The target is the chaperone modulatory protein CbpM from Gammaproteobacteria: MVMSADITTIVIEEHQLSETEAWLSLNELCERCGLEPPLLIELVDIGLITPSVVASDQWRFRTTAVPALHQALRLRRELELDWQGVAVAMDLMAQLRELRQQVDSLQRQLGARQVPSDS

The starting design is a 91-residue minibinder: SRRERRLRAFRRLRAAFDRERAEILEAAAGSSLEGPIVDELEELEILLDYLYFLALNPDDGEEAREAWRRQHGPAMFEVVERFLARRRRRR

Structure prediction before any mutation:
Amino acid sequence: MVMSADITTIVIEEHQLSETEAWLSLNELCERCGLEPPLLIELVDIGLITPSVVASDQWRFRTTAVPALHQALRLRRELELDWQGVAVAMDLMAQLRELRQQVDSLQRQLGARQVPSDS
Amino acid sequence: SRRERRLRAFRRLRAAFDRERAEILEAAAGSSLEGPIVDELEELEILLDYLYFLALNPDDGEEAREAWRRQHGPAMFEVVERFLARRRRRR
């Protein structure tokens, strides 16, 4: 519950966040997470973190990237995975969360439909 | 020790996966989604085993992946590759 609940919350909240969410530059994100820019650039290149491009051709990041990077750094430190392995771990947790959402939706539909013969 | 911390972290990850897997399968039982869900959970379990192998072999990550491929064959590694390619190509 604890680990998967944190990951589920982060991904779902990013999907539902409003357009008024603050944006971070590459340097600001690095400062928040204690990263050097070359490393963050590498993480973007492998698809672990996805930036947006704005009018100046500069990367911008949503603030939800901060908890995602903290999780990635924690996984790397605790499991001693390289960054590709960390990406696999994060994707596994995200896919598991998606399956849980599908199942929760199904249970809600079945609960809303009373089964006459079983009640 | 460092190895003990790593193994404890993996045990927590595996325990969380096992709990979610059991709850998902129980909730999906008998539905039209059960078959596809079982298939996807089996692939995720392969990924978890892959991660465990990497955690036990913290040397060069590319060497560990190649060793996994030789040990389990290209078909099992294609599950890992397909998952990674899906992430990269969609981005």

The site is mostly helical, with a hydrophobic stretch including CbpM's L79, V88, L92, L96 and L99, bordered by its charged E80, D91 and R100. The binder covers it mainly with helices 1, 2 and 4 and a C-terminal tail. All structures and binding effects here are computed, so experiments might show something different.

True or false: with E40Q/E42D/E43L, the binder no longer binds as well as the starting design. True, and the predicted drop is large. On helix 2, Q40 keeps the contact with target L99 and adds a hydrogen bond to target Q95, while positions 42 and 43 make no lasting contact before or after. These contacts do not explain the loss, and the starting design remains the current lead.

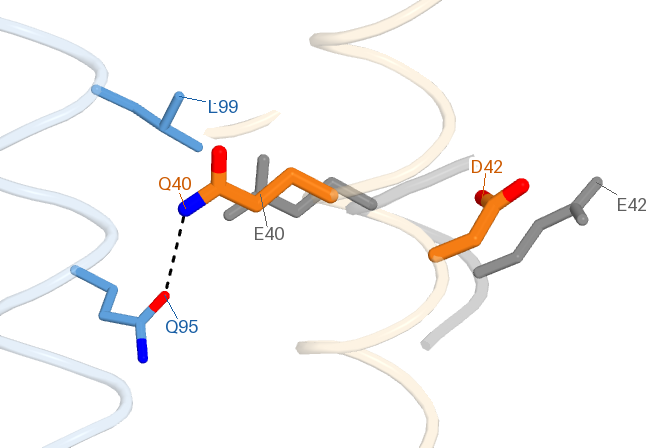
E40Q and E42D with target Q95 and L99, showing old side chains in gray, new ones in orange and target residues in blue. Here and below, any dashes link polar atoms that lie close in one sampled model; only those that persist from model to model count as bonds in the text.

Would you rate R12Y/E20K/R65Q positive, negative or null for affinity? Strongly negative, by prediction, with no reliable bound structure. Binder R12 has no steady partner, but E20 pairs with target R100 and R65 with target D82. Removing both salt bridges, and putting a lysine near an arginine, may together be too costly.

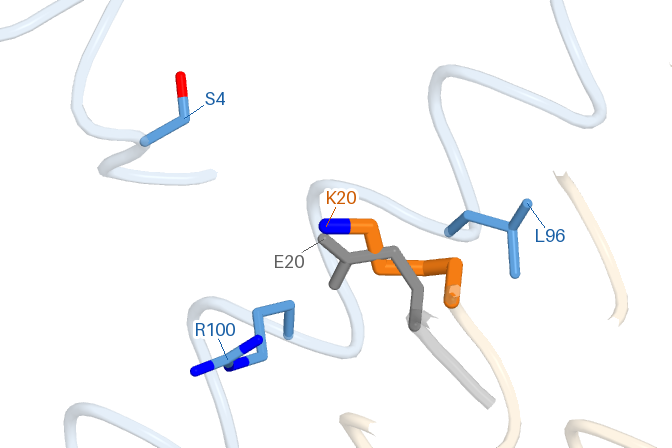
E20K with target L96 and R100.

Gain, loss or no change from F10W/E40Q/F83Y? A predicted gain. On helix 1, tryptophan keeps the phenylalanine's contact with target L79, hydrogen-bonds to that residue's backbone and reaches target L81. Binder Q40 again bonds to target Q95, while Y83 on helix 4 replaces packing against target D91 and Q95 with hydrogen bonds. The comparison cannot divide the credit, and all three mutations carry forward as the current lead.

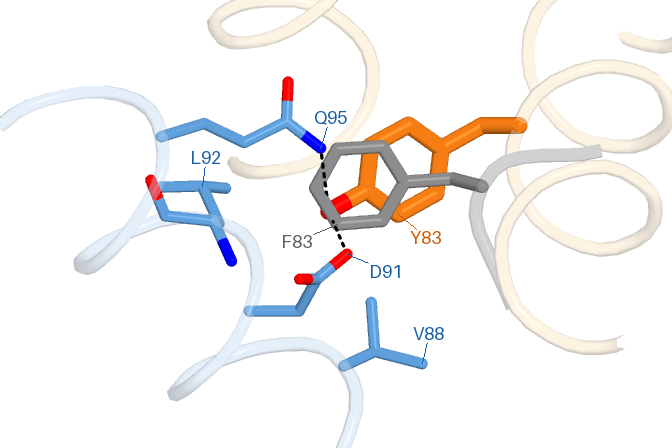
F83Y with target V88, D91, L92 and Q95.

What's the verdict on I37V/Q40L/A55T? Unfavourable, with weaker predicted binding. Along helix 2, V37 and T55 turn glancing contacts into packing against target L99 and L79 respectively, but leucine at 40 cannot hydrogen-bond to target Q95. Binder W10 also loses its hold on target L79 and L81, which may outweigh the new packing.

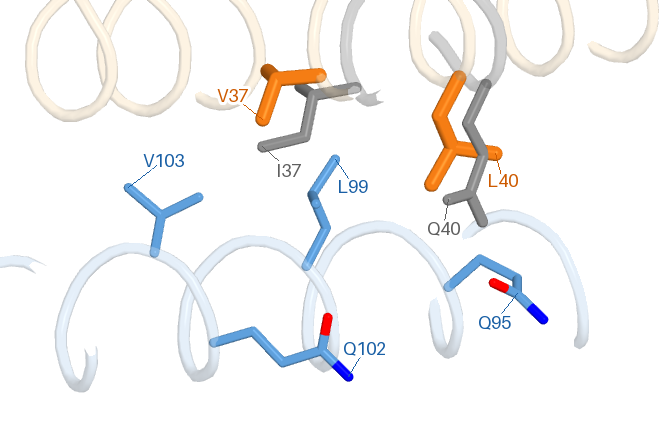
Q40L and I37V with target Q95, L99, Q102 and V103.

True or false: A9D/E20D/I37T binds less well than the current lead. True, the predicted binding is weaker. Binder D20 keeps the salt bridge to target R100, and T37 settles against target L99. However, D9 puts a negative charge beside target E78, where alanine simply packs, so repulsion is a plausible contributor.

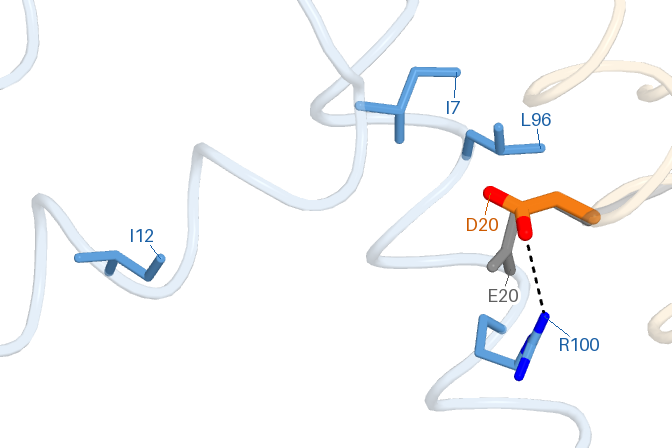
E20D with target L96 and R100.

Is L47D/R87M/R90K positive, negative or null for affinity? Very negative, most likely, as the prediction finds no convincing complex. In the current lead, tail residue R87 hydrogen-bonds to the backbone of target I46 and G47, R90 pairs with target D91, and L47 grazes target L92. Methionine cannot make those hydrogen bonds, and although lysine keeps the charge, aspartate at 47 probably sits badly beside a hydrophobic surface.

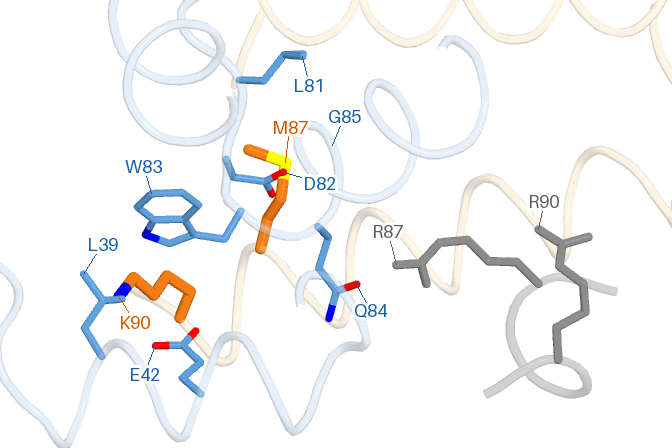
R87M and R90K, laid onto the earlier design's pose, with target residues including D82, W83 and Q84.

Gain, loss or no change from R2Y/L51R/R90L? A large computed loss, with no dependable placement on the target. The variant removes binder R2's salt bridge to target E80 and R90's to target D91. On helix 2, L51 normally nestles against target G85, V88 and A89, a nonpolar patch that seems ill suited to a long, charged arginine.

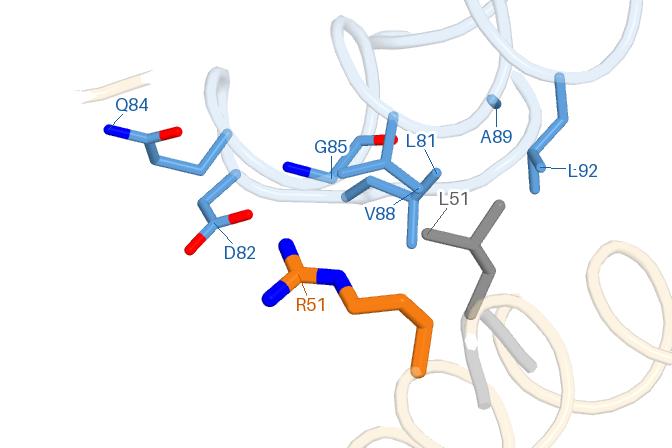
L51R with target L81, G85, V88 and A89.

What's the verdict on A9R/V80A? Unfavourable, with far weaker predicted binding and an uncertain bound structure. In the current lead, A9 touches target E78, and V80 has no steady target partner. Arginine might seem a good match for glutamate, so the contacts leave this unexplained, though crowding at 9 or poorer packing within the binder is possible.

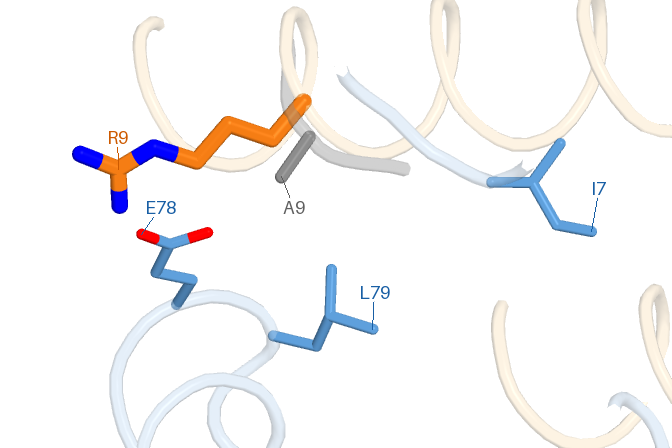
A9R with target E78 and L79.

True or false: with I24W/A27Y, the binder falls behind the current lead. True, by a wide predicted margin. On helix 1, I24 fits against target L96, L99 and R100, whereas tryptophan touches L99 and V103. Tyrosine at 27 adds target L106 to alanine's contacts. Farther off, binder W10 and Y83 lose their hydrogen bonds, suggesting that the two bulky rings shift how the binder sits.

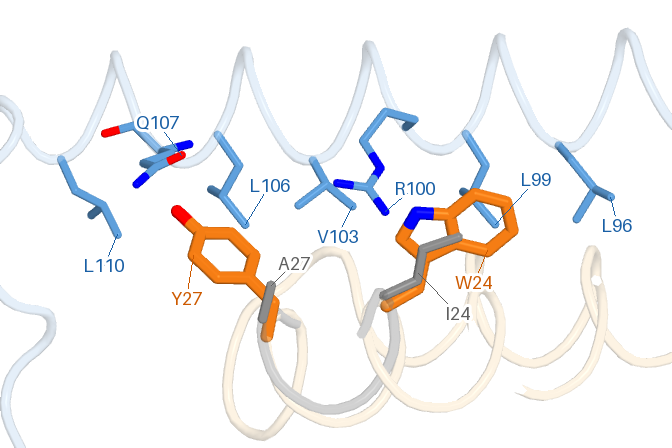
I24W and A27Y with target L96, L99, V103, L106 and Q107.

How would you rate E20M/I37L for affinity: positive, negative or null? Roughly null, in the prediction. Methionine gives up the salt bridge to target R100 but still touches L96, and leucine at 37 rests more firmly on target L99. Added hydrophobic contact may offset the lost polar ones. The current lead stays.

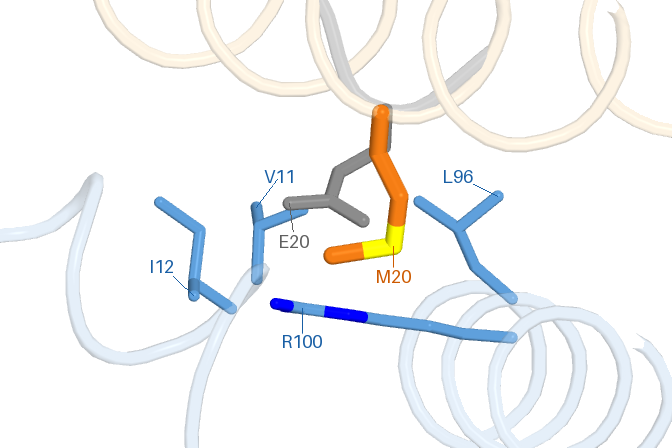
E20M with target L96 and R100.

Gain, loss or no change from R2E/A9M/A16L? A steep predicted loss. Reversing the charge at binder position 2 ends its contact and salt bridge with target E80. Binder M9 still touches target E78, position 16 has no steady contact either way, and Y83 loses its bond to target Q95. The missing salt bridge probably contributes, though its share is unknown.

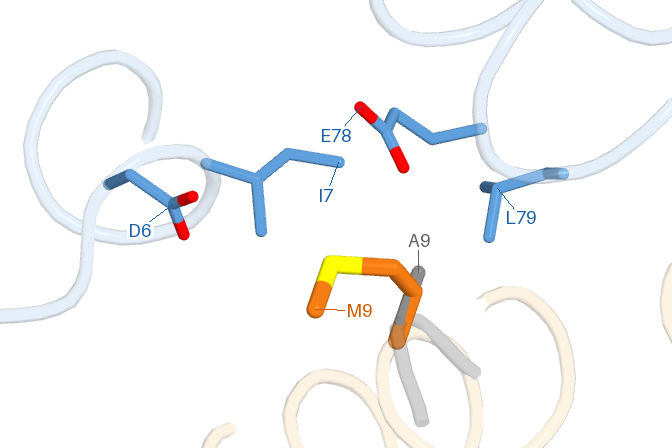
A9M with target E78 and L79.

What's the verdict on R2E/E23T/L54F? Unfavourable, as modelled binding weakens. Binder E2 now lies near the like-charged target E80, T23 touches target R100 without a salt bridge, and F54 loses leucine's faint contact with target L81. Two losing variants share R2E, which supports a preference for positive charge there without proving it.

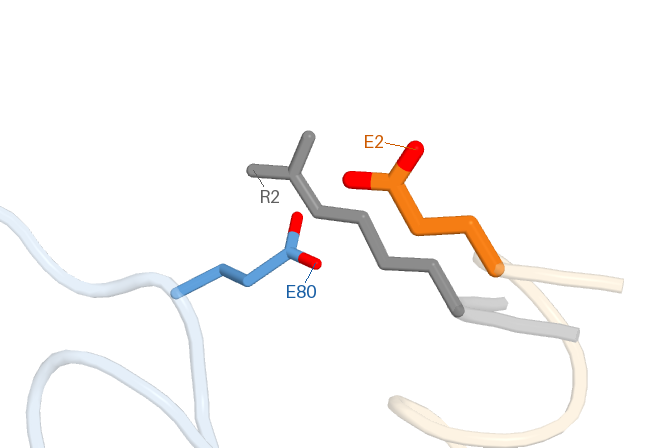
R2E with target E80.

True or false: L33D/Q40M/A55S no longer binds as well as the current lead. False; it is expected to bind about equally well, and is not carried forward. Binder position 33 trades target Q102 for L106, and position 55 still only skims the surface. Methionine at 40 keeps target L99 without bonding to Q95, so that hydrogen bond appears dispensable.

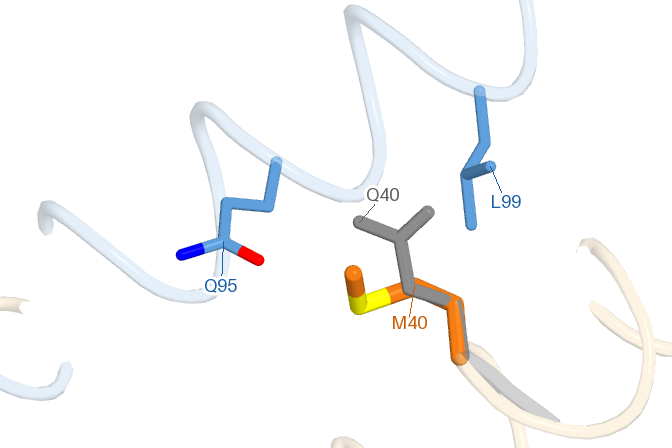
Q40M with target Q95 and L99.

Positive, negative or null for affinity: where does E63L/Y83F fall? Null, most likely, as computed binding hardly moves. Position 63 on helix 3 has no steady target contact, while F83 exchanges tyrosine's hydrogen bonds for packing against target V88, D91 and Q95. Either ring seems to serve, and the current lead keeps its tyrosine.

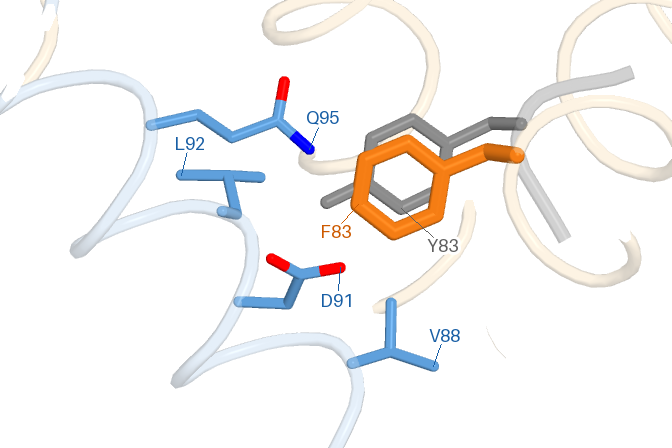
Y83F with target V88, D91, L92 and Q95.

Gain, loss or no change from F17H/E23K/A27S? Essentially no predicted change, so the current lead stands. On helix 1, H17 retains the contact with target L96, and S27 adds a backbone hydrogen bond with target Q107. Binder K23 replaces a salt bridge with a like charge beside target R100, so that bridge apparently matters little or is compensated.

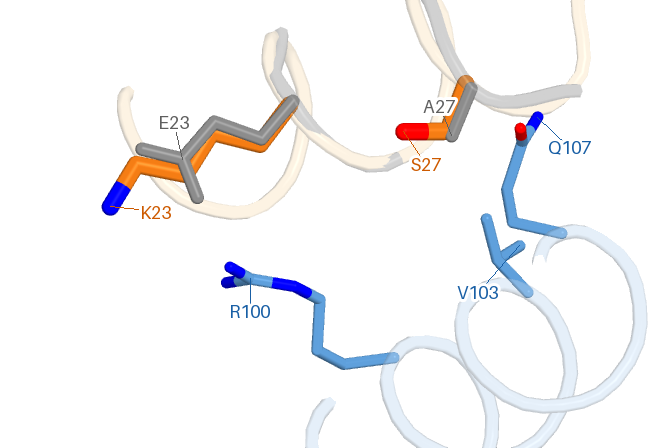
A27S and E23K with target R100, V103 and Q107.

What's the verdict on R87Y/R91W? Favourable: predicted binding improves, and this variant becomes the current lead. The tail gives up its arginines' hydrogen bonds to the backbone of target D45, I46 and G47. Instead, Y87 lies against target G47, A87, V88 and D91 and hydrogen-bonds to D91, while binder W91 merely brushes target D45. Binder L47 also gains packing against target V88 and L92. The contacts point toward the tyrosine, but neither mutation is tested alone.

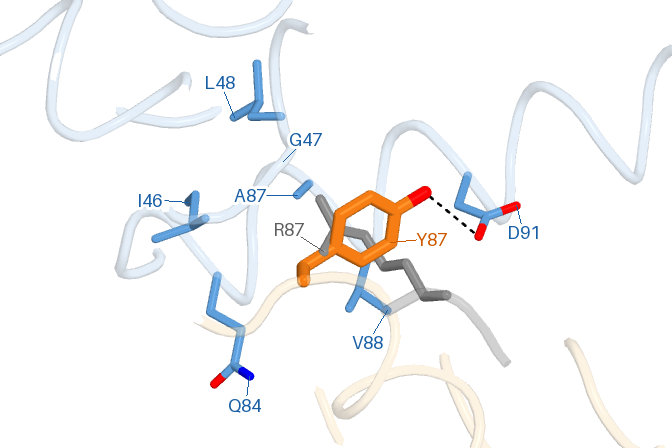
R87Y, with the old binder laid onto the new pose, beside target G47, A87, V88 and D91.

The best design overall, predicted to bind better than the start, carries F10W/E40Q/F83Y/R87Y/R91W: SRRERRLRAWRRLRAAFDRERAEILEAAAGSSLEGPIVDQLEELEILLDYLYFLALNPDDGEEAREAWRRQHGPAMFEVVERYLARYRRRW

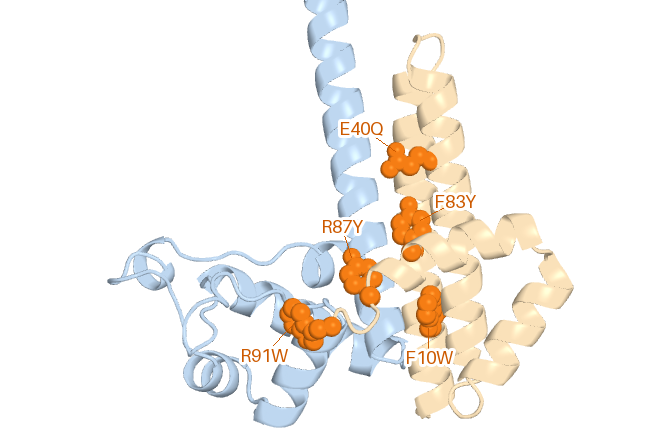
The whole final complex, with the target pale blue, the binder pale orange and side chains that differ from the start as orange spheres.

So what does CbpM want from a binder? The predictions favor a hydrophobic face, formed by binder L13, F17, I24, L41, L44, L47, L48 and L51, over the target's nonpolar stretch from L79 to L99. They also favor aromatic side chains that both pack and hydrogen-bond, such as binder W10 at target L79 and Y87 at target D91. Positive charge opposite target E80, supplied by binder R2 and R6, looks worth keeping.

Other binder positions seem more forgiving: 83 accepts phenylalanine or tyrosine, 40 accepts glutamine or methionine, and either salt bridge to target R100 can go in some combinations. The predictions disfavor variants with charges at binder 47 or 51, glutamate at 2, large rings at both 24 and 27, or any of the tested replacements for the small A9. Because every variant combines mutations, each of these preferences remains an inference.